# Side-chain changes in a minibinder against a GYD domain

The starting design is a 73-residue minibinder that lays two helices against its target, a protein of the GYD domain superfamily.

Target sequence: MYKNPLKIFSNIVWFVVLSKLTDEGAKTLKEKPERVKEVNKELESYGVRVVYQFVTFGEYDFVNIVEVDRPENLLRALIEINSRGSVRTTTLYAFPVDEAIKALKSQT

Starting design: SEAAIQETRAFIEMLQNQLRILDRFRRSVKEALKDPSGEARDFAENFLASVEAAMRWFQEMLDGSQRKLAALL

A model of the two together, with the target as the first chain:
Amino acid sequence: MYKNPLKIFSNIVWFVVLSKLTDEGAKTLKEKPERVKEVNKELESYGVRVVYQFVTFGEYDFVNIVEVDRPENLLRALIEINSRGSVRTTTLYAFPVDEAIKALKSQT
Amino acid sequence: SEAAIQETRAFIEMLQNQLRILDRFRRSVKEALKDPSGEARDFAENFLASVEAAMRWFQEMLDGSQRKLAALL
Repeated sequence: MYKNPLKIFSNIVWFVVLSKLTDEGAKTLKEKPERVKEVNKELESYGVRVVYQFVTFGEYDFVNIVEVDRPENLLRALIEINSRGSVRTTTLYAFPVDEAIKALKSQT
Repeated sequence: SEAAIQETRAFIEMLQNQLRILDRFRRSVKEALKDPSGEARDFAENFLASVEAAMRWFQEMLDGSQRKLAALL
């Protein structure tokens, strides 16, 4: 598929949000498992688009791949989400691998 | 070639734009951290560390791309 070259200059920024349930969050999820989707709706209300969401097994319980045009919106959403005490998040800046390869190849 | 020059200039502009966006965001995170709660501080500090690592990488890529442009000119 042809990519629009002007899309490279957009303000879209990608992040990976890793979440661990607190004890309180785990109890809530057990009782009302649909509450996981309420986090997605809240992220969207801040202008954060959730592209993928996964339940994970190990150190983290959820992974969300998100995109934003203003990263400050994600910060505001995460402050709210963490303040509720149901999850604790770790967030990573993410850059598309194909674009990173282009950057590395352009060094030579 | 002229095509290589224009591609390199466009890529430099993309790298500069990412750095500008991340630098503005980094400042916003630091401002928010001036009045932190304990657990909220930890997630914000990890967030800031990731943004700063990305900025270092973009700066490296920008420096290399600028050297490439100079060699093409």

On binder helix 1, F11 rests against target K102 and A103, Q18 hydrogen-bonds to target Y93, and R24 forms a salt bridge with target E72. Helix 2 runs from target L75, I79 and R88, across Y93 and F95, to the target's C-terminal helix.

All structures and binding outcomes here come from computation, and none is measured. Each design is made from, and compared with, the best one so far, called the template.

## 1. What does F25L do on helix 1?

F25L improves predicted binding and becomes the template. The binder's phenylalanine lies against target F15, P71, E72 and L75, while leucine keeps only F15 and P71. Binder R24 now packs against target E72, although binder M14 and F47 lose some contacts. The smaller side chain may sit more comfortably here.

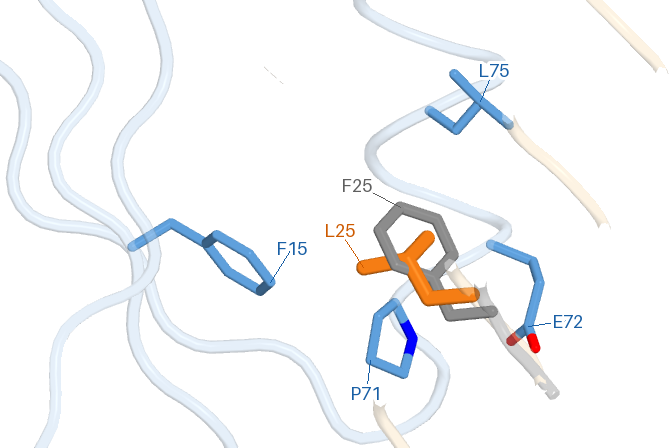
F25L beside target F15, P71, E72 and L75, with the old side chain in gray, the new one in orange and target residues in blue. Each close-up shows one of several predicted models, with close polar atoms joined by dashes; the description keeps to bonds found in a majority of the models.

## 2. How does A54I fare on helix 2?

A54I ranks far lower than the template. Both side chains touch target Y93, but with isoleucine, binder S50 loses its hydrogen bond to the Y93 backbone. Binder L25 also parts from target F15, and binder W57 from target L104. The branched side chain probably wedges the surfaces apart where a methyl group fits.

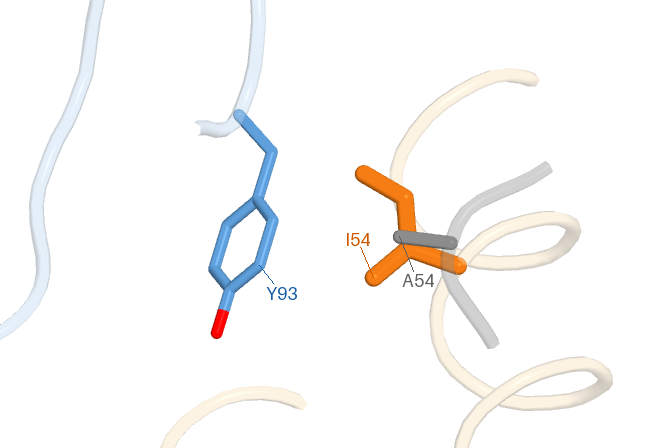
A54I with target Y93.

## 3. What happens with a charge at position 25, L25D?

Predicted binding is much weaker with L25D. Aspartate still touches target P71, but it loses target F15 and brings a negative charge close to target E72. Binder I21 also loses target V13 and P71. Charge repulsion and the cost of shielding a carboxylate from water are likely causes.

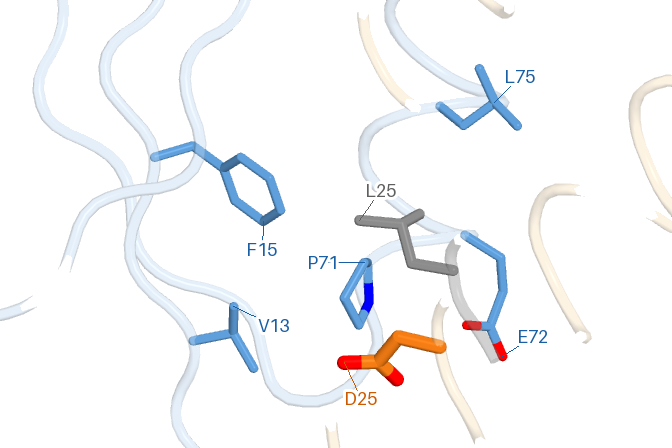
L25D among target V13, F15, P71, E72 and L75.

## 4. What comes of trading a ring for threonine in F43T?

F43T leaves predicted binding about unchanged, so the template keeps phenylalanine. The ring covers target L75, L78, I79 and N82. Threonine gives up L75, stays against L78 and I79, and hydrogen-bonds to N82. That bond, with new contacts such as binder A40 against target I79, may offset the lost surface.

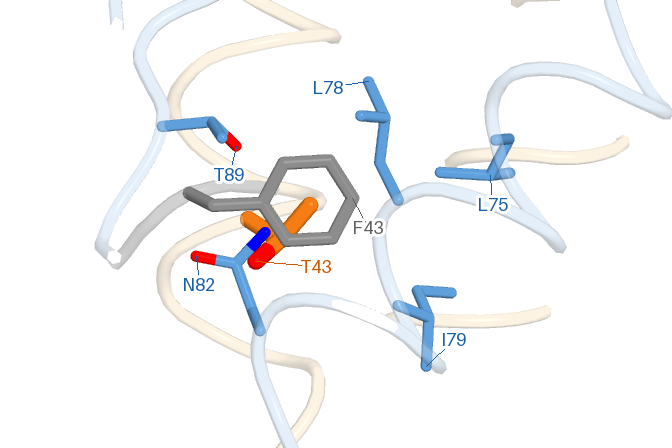
F43T with target L75, L78, I79, N82 and T89.

## 5. How does a different aromatic, W57F, compare?

W57F underperforms the template in silico. Tryptophan spreads over a nonpolar patch formed by target F95, A100, A103 and L104, whereas phenylalanine only grazes L104. Binder S65 and K68 gain hydrogen bonds near the target's C-terminus, but these apparently do not make up for the broad indole ring.

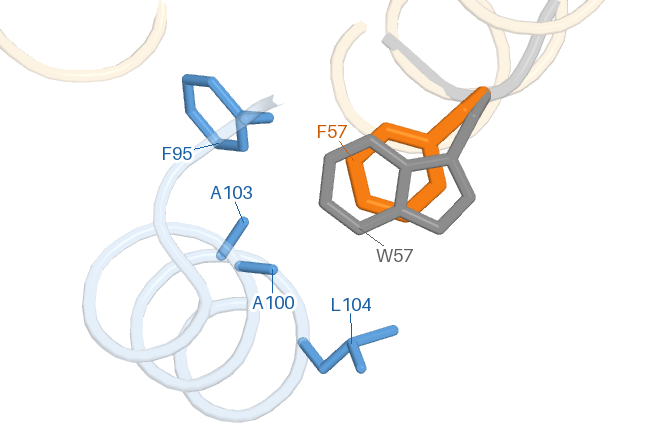
W57F with target F95, A100, A103 and L104.

## 6. What is the effect of F47S?

F47S scores far below the template. Binder F47 sits against target F15, L75 and T91, where the target's strands meet a helix. Serine hardly reaches T91, and neighboring binder F43 loses target N82. A small polar group probably leaves this largely hydrophobic site unfilled.

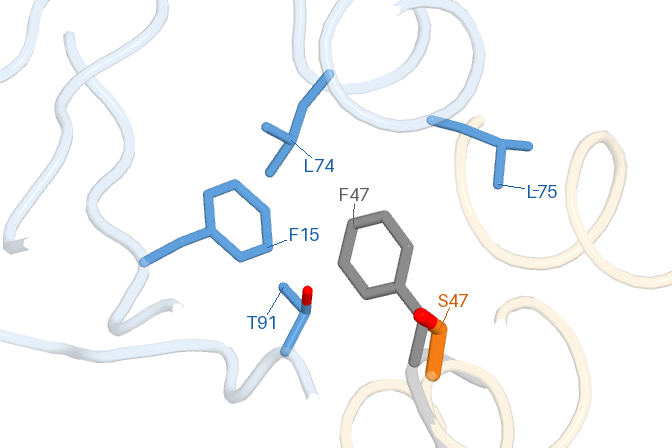
F47S with target F15, L74, L75 and T91.

## 7. Does L15F make a difference?

L15F ranks higher and joins F25L in the template. The binder's leucine has no consistent contact with the target, while phenylalanine reaches target A103. Nearby contacts shift too: binder S65 moves its hydrogen bonding from target S106 to Q107, binder K68 bonds to the S106 backbone, and binder W57 leaves A103. The benefit may come from the ring's longer reach, this rearrangement, or both.

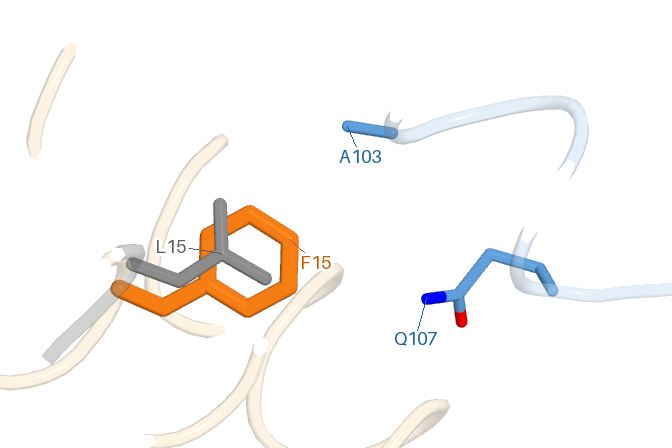
L15F with target A103 and Q107.

## 8. What about a longer polar side chain, S50Q?

Predicted binding is reduced with S50Q. Serine lies against target L92 and hydrogen-bonds to the backbone of target Y93. Glutamine keeps the L92 contact but loses the bond, probably because it is too long to place its polar end against a strand this close.

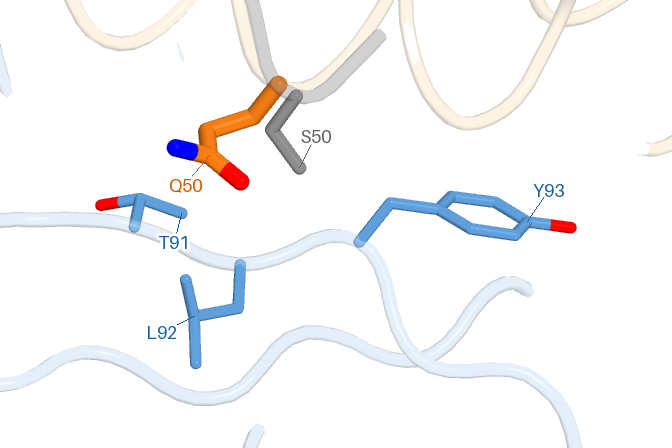
S50Q with target T91, L92 and Y93.

## 9. Where does N17V rank?

N17V ranks about level with the template and is not kept. Asparagine only brushes target S10 and N11, and valine only brushes N11. With so little contact, polarity seems to matter little at this helix 1 position.

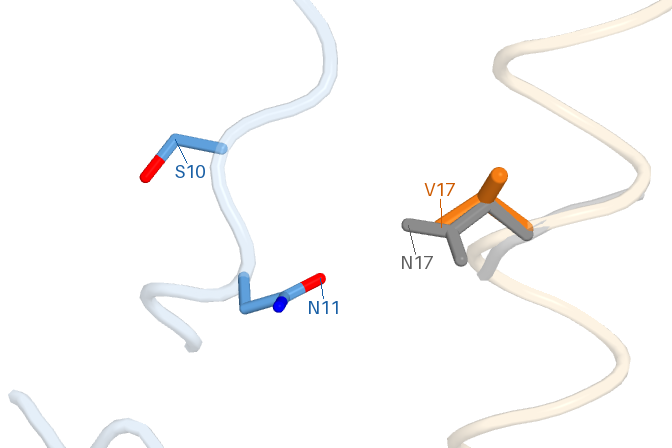
N17V with target S10 and N11.

## 10. How does F58V affect the interface?

F58V gives weaker predicted binding. Phenylalanine meets the rings of target Y93 and F95, while valine reaches only Y93. Along helix 2, binder S50 loses its hydrogen bond, W57 loses target L104, and M61 stops packing against target Q107. Helix 1 gains some contacts, but the pattern suggests that the ring helps seat helix 2.

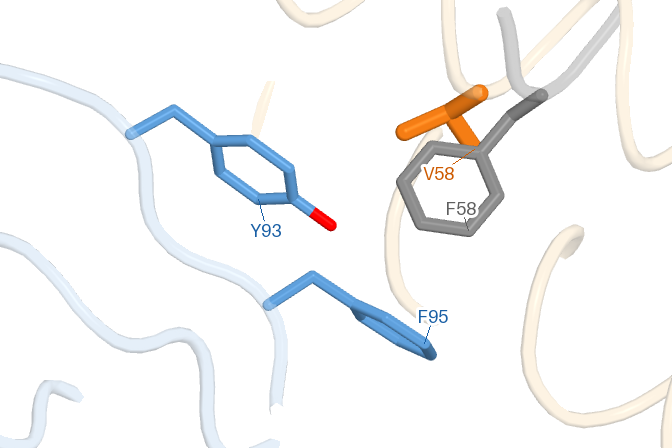
F58V with target Y93 and F95.

## 11. What does the added hydroxyl of F11Y do?

Predicted binding is essentially unchanged with F11Y, and the template retains F11. Either ring rests on target K102, A103 and S106. The hydroxyl makes no new hydrogen bond to the target, which may explain the tie.

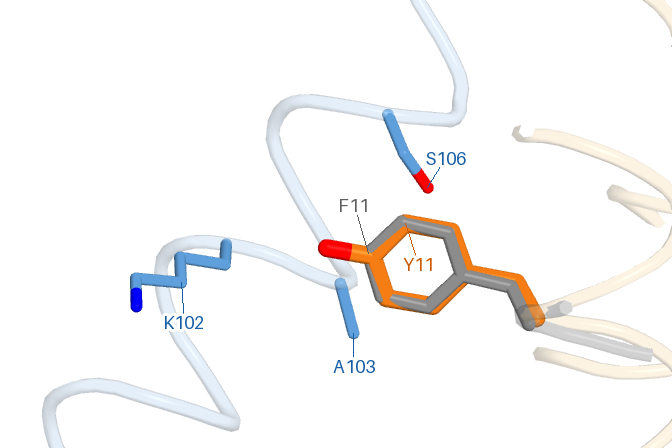
F11Y with target K102, A103 and S106.

## 12. What follows from shortening position 25 with L25A?

L25A scores about the same as the template, so leucine stays. Alanine keeps target P71 and loses target F15, while binder F47 picks up target L74 and L78. Bulk appears to be optional at position 25, perhaps because the surrounding packing adjusts.

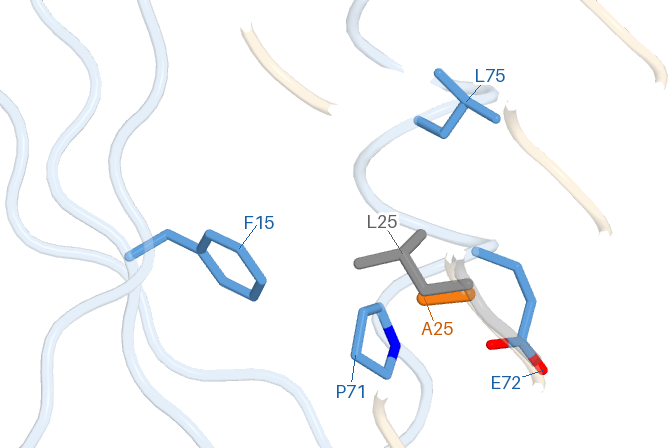
L25A with target F15, P71, E72 and L75.

## 13. How does histidine compare with glutamate in E39H?

E39H makes no clear difference to predicted binding and is not carried forward. Glutamate, early in helix 2, forms a salt bridge with target R88. Histidine hydrogen-bonds to that arginine and also touches target S83, so the charge pairing seems dispensable.

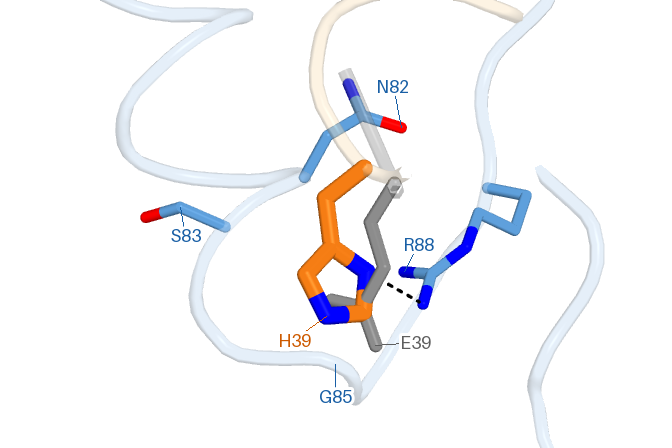
E39H with target N82, S83, G85 and R88.

## 14. What does M61E do near the target's C-terminus?

M61E ranks lower than the template. Methionine packs against target A103, L104 and Q107. Glutamate retains the backbone hydrogen bond with Q107 and adds another bond to that residue, but the packing is gone. Nonpolar contact appears to be worth more here than the added polar interaction.

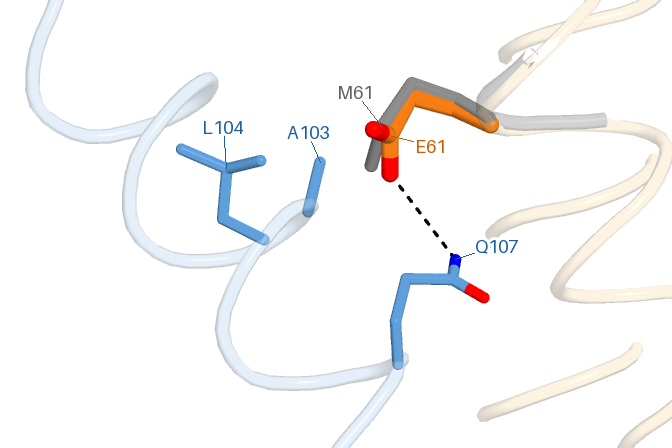
M61E with target A103, L104 and Q107.

## 15. How does the reversal L25F behave in the current template?

L25F reduces predicted binding, in agreement with the first design. The ring regains target E72 and L75 and keeps P71, but loses target F15. Binder M61 also loses target A103. Since leucine and alanine both rank above it, phenylalanine may be too bulky, though the contacts alone do not establish this.

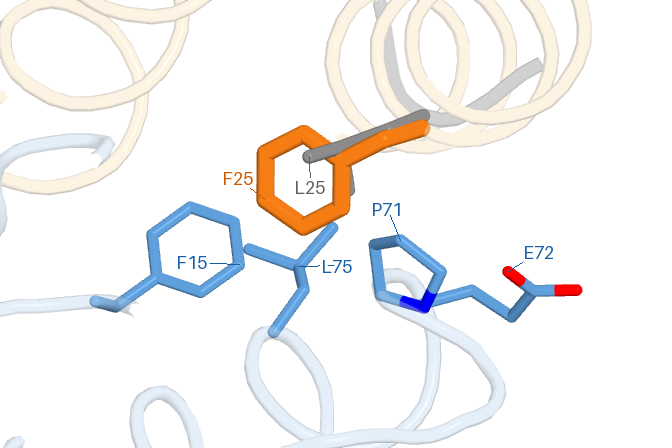
L25F with target F15, P71, E72 and L75.

## 16. What happens when E39P introduces proline?

E39P ranks roughly even with the template, which keeps glutamate. Proline still touches target R88 but cannot form the salt bridge, again suggesting that the bridge adds little. Proline often disrupts helices, and it may be tolerated here because it falls near the start of one.

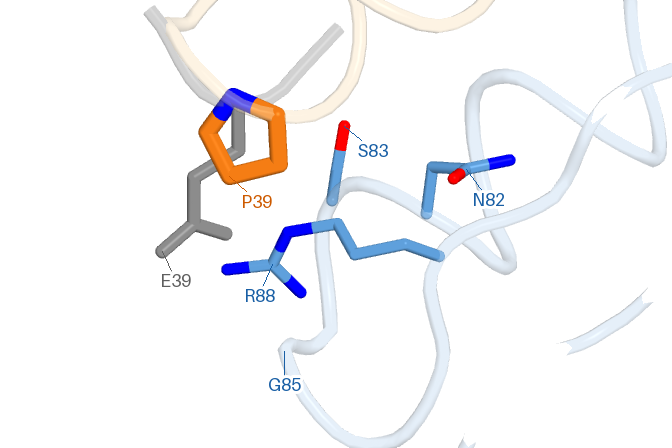
E39P with target N82, S83, G85 and R88.

## 17. How does a flexible side chain fare in F43M?

F43M outperforms the template in silico and is kept. Like phenylalanine, methionine contacts target L75, L78, I79 and N82, and binder F47 now also reaches target L74 and L78. Methionine may preserve the coverage that threonine gives up while leaving its neighbor room to settle.

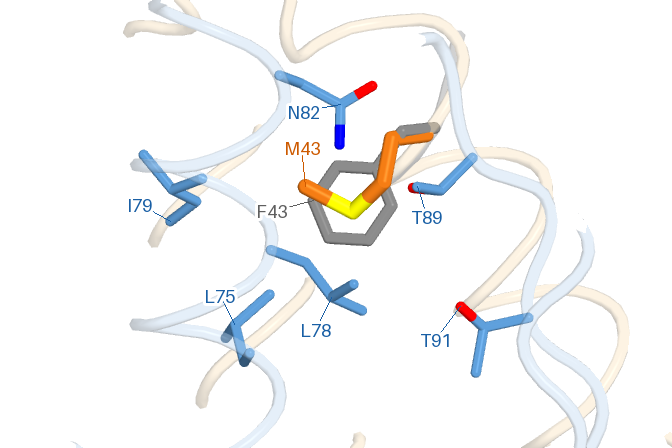
F43M with target L75, L78, I79, N82, T89 and T91.

## The highest-ranked design

The best design in the series carries L15F/F25L/F43M. It ranks far higher than the start, and its interface is predicted with confidence.

Final sequence: SEAAIQETRAFIEMFQNQLRILDRLRRSVKEALKDPSGEARDMAENFLASVEAAMRWFQEMLDGSQRKLAALL

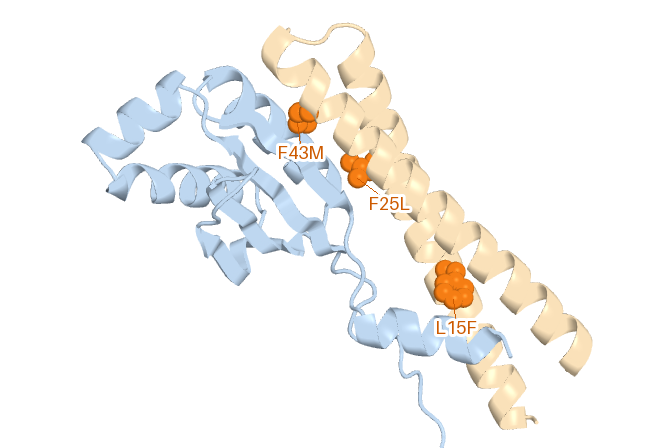
The whole final complex, with the target in pale blue, the binder in pale orange and the side chains of L15F/F25L/F43M as orange spheres.

## What this target wants from a binder

The predictions favor a hydrophobic face on binder helix 2, with large side chains in specific places: F47 against target F15, L75 and T91, W57 and F58 around target F95, and M61 on target A103 and L104. The smaller replacements tried at 47, 57 and 58, and glutamate at 61, all weaken predicted binding. Where this helix passes close to target Y93, the predictions prefer small residues, with serine at 50 for the backbone hydrogen bond and alanine at 54.

Around that core, they favor flexible methionine at binder position 43, phenylalanine at 15 to reach target A103, and a small or medium nonpolar residue at 25. Binder positions 11, 17 and 39 tolerate the changes tried. The largest predicted losses mark what most needs avoiding: a negative charge at 25 beside target E72, a small polar residue at 47, and branched bulk at 54.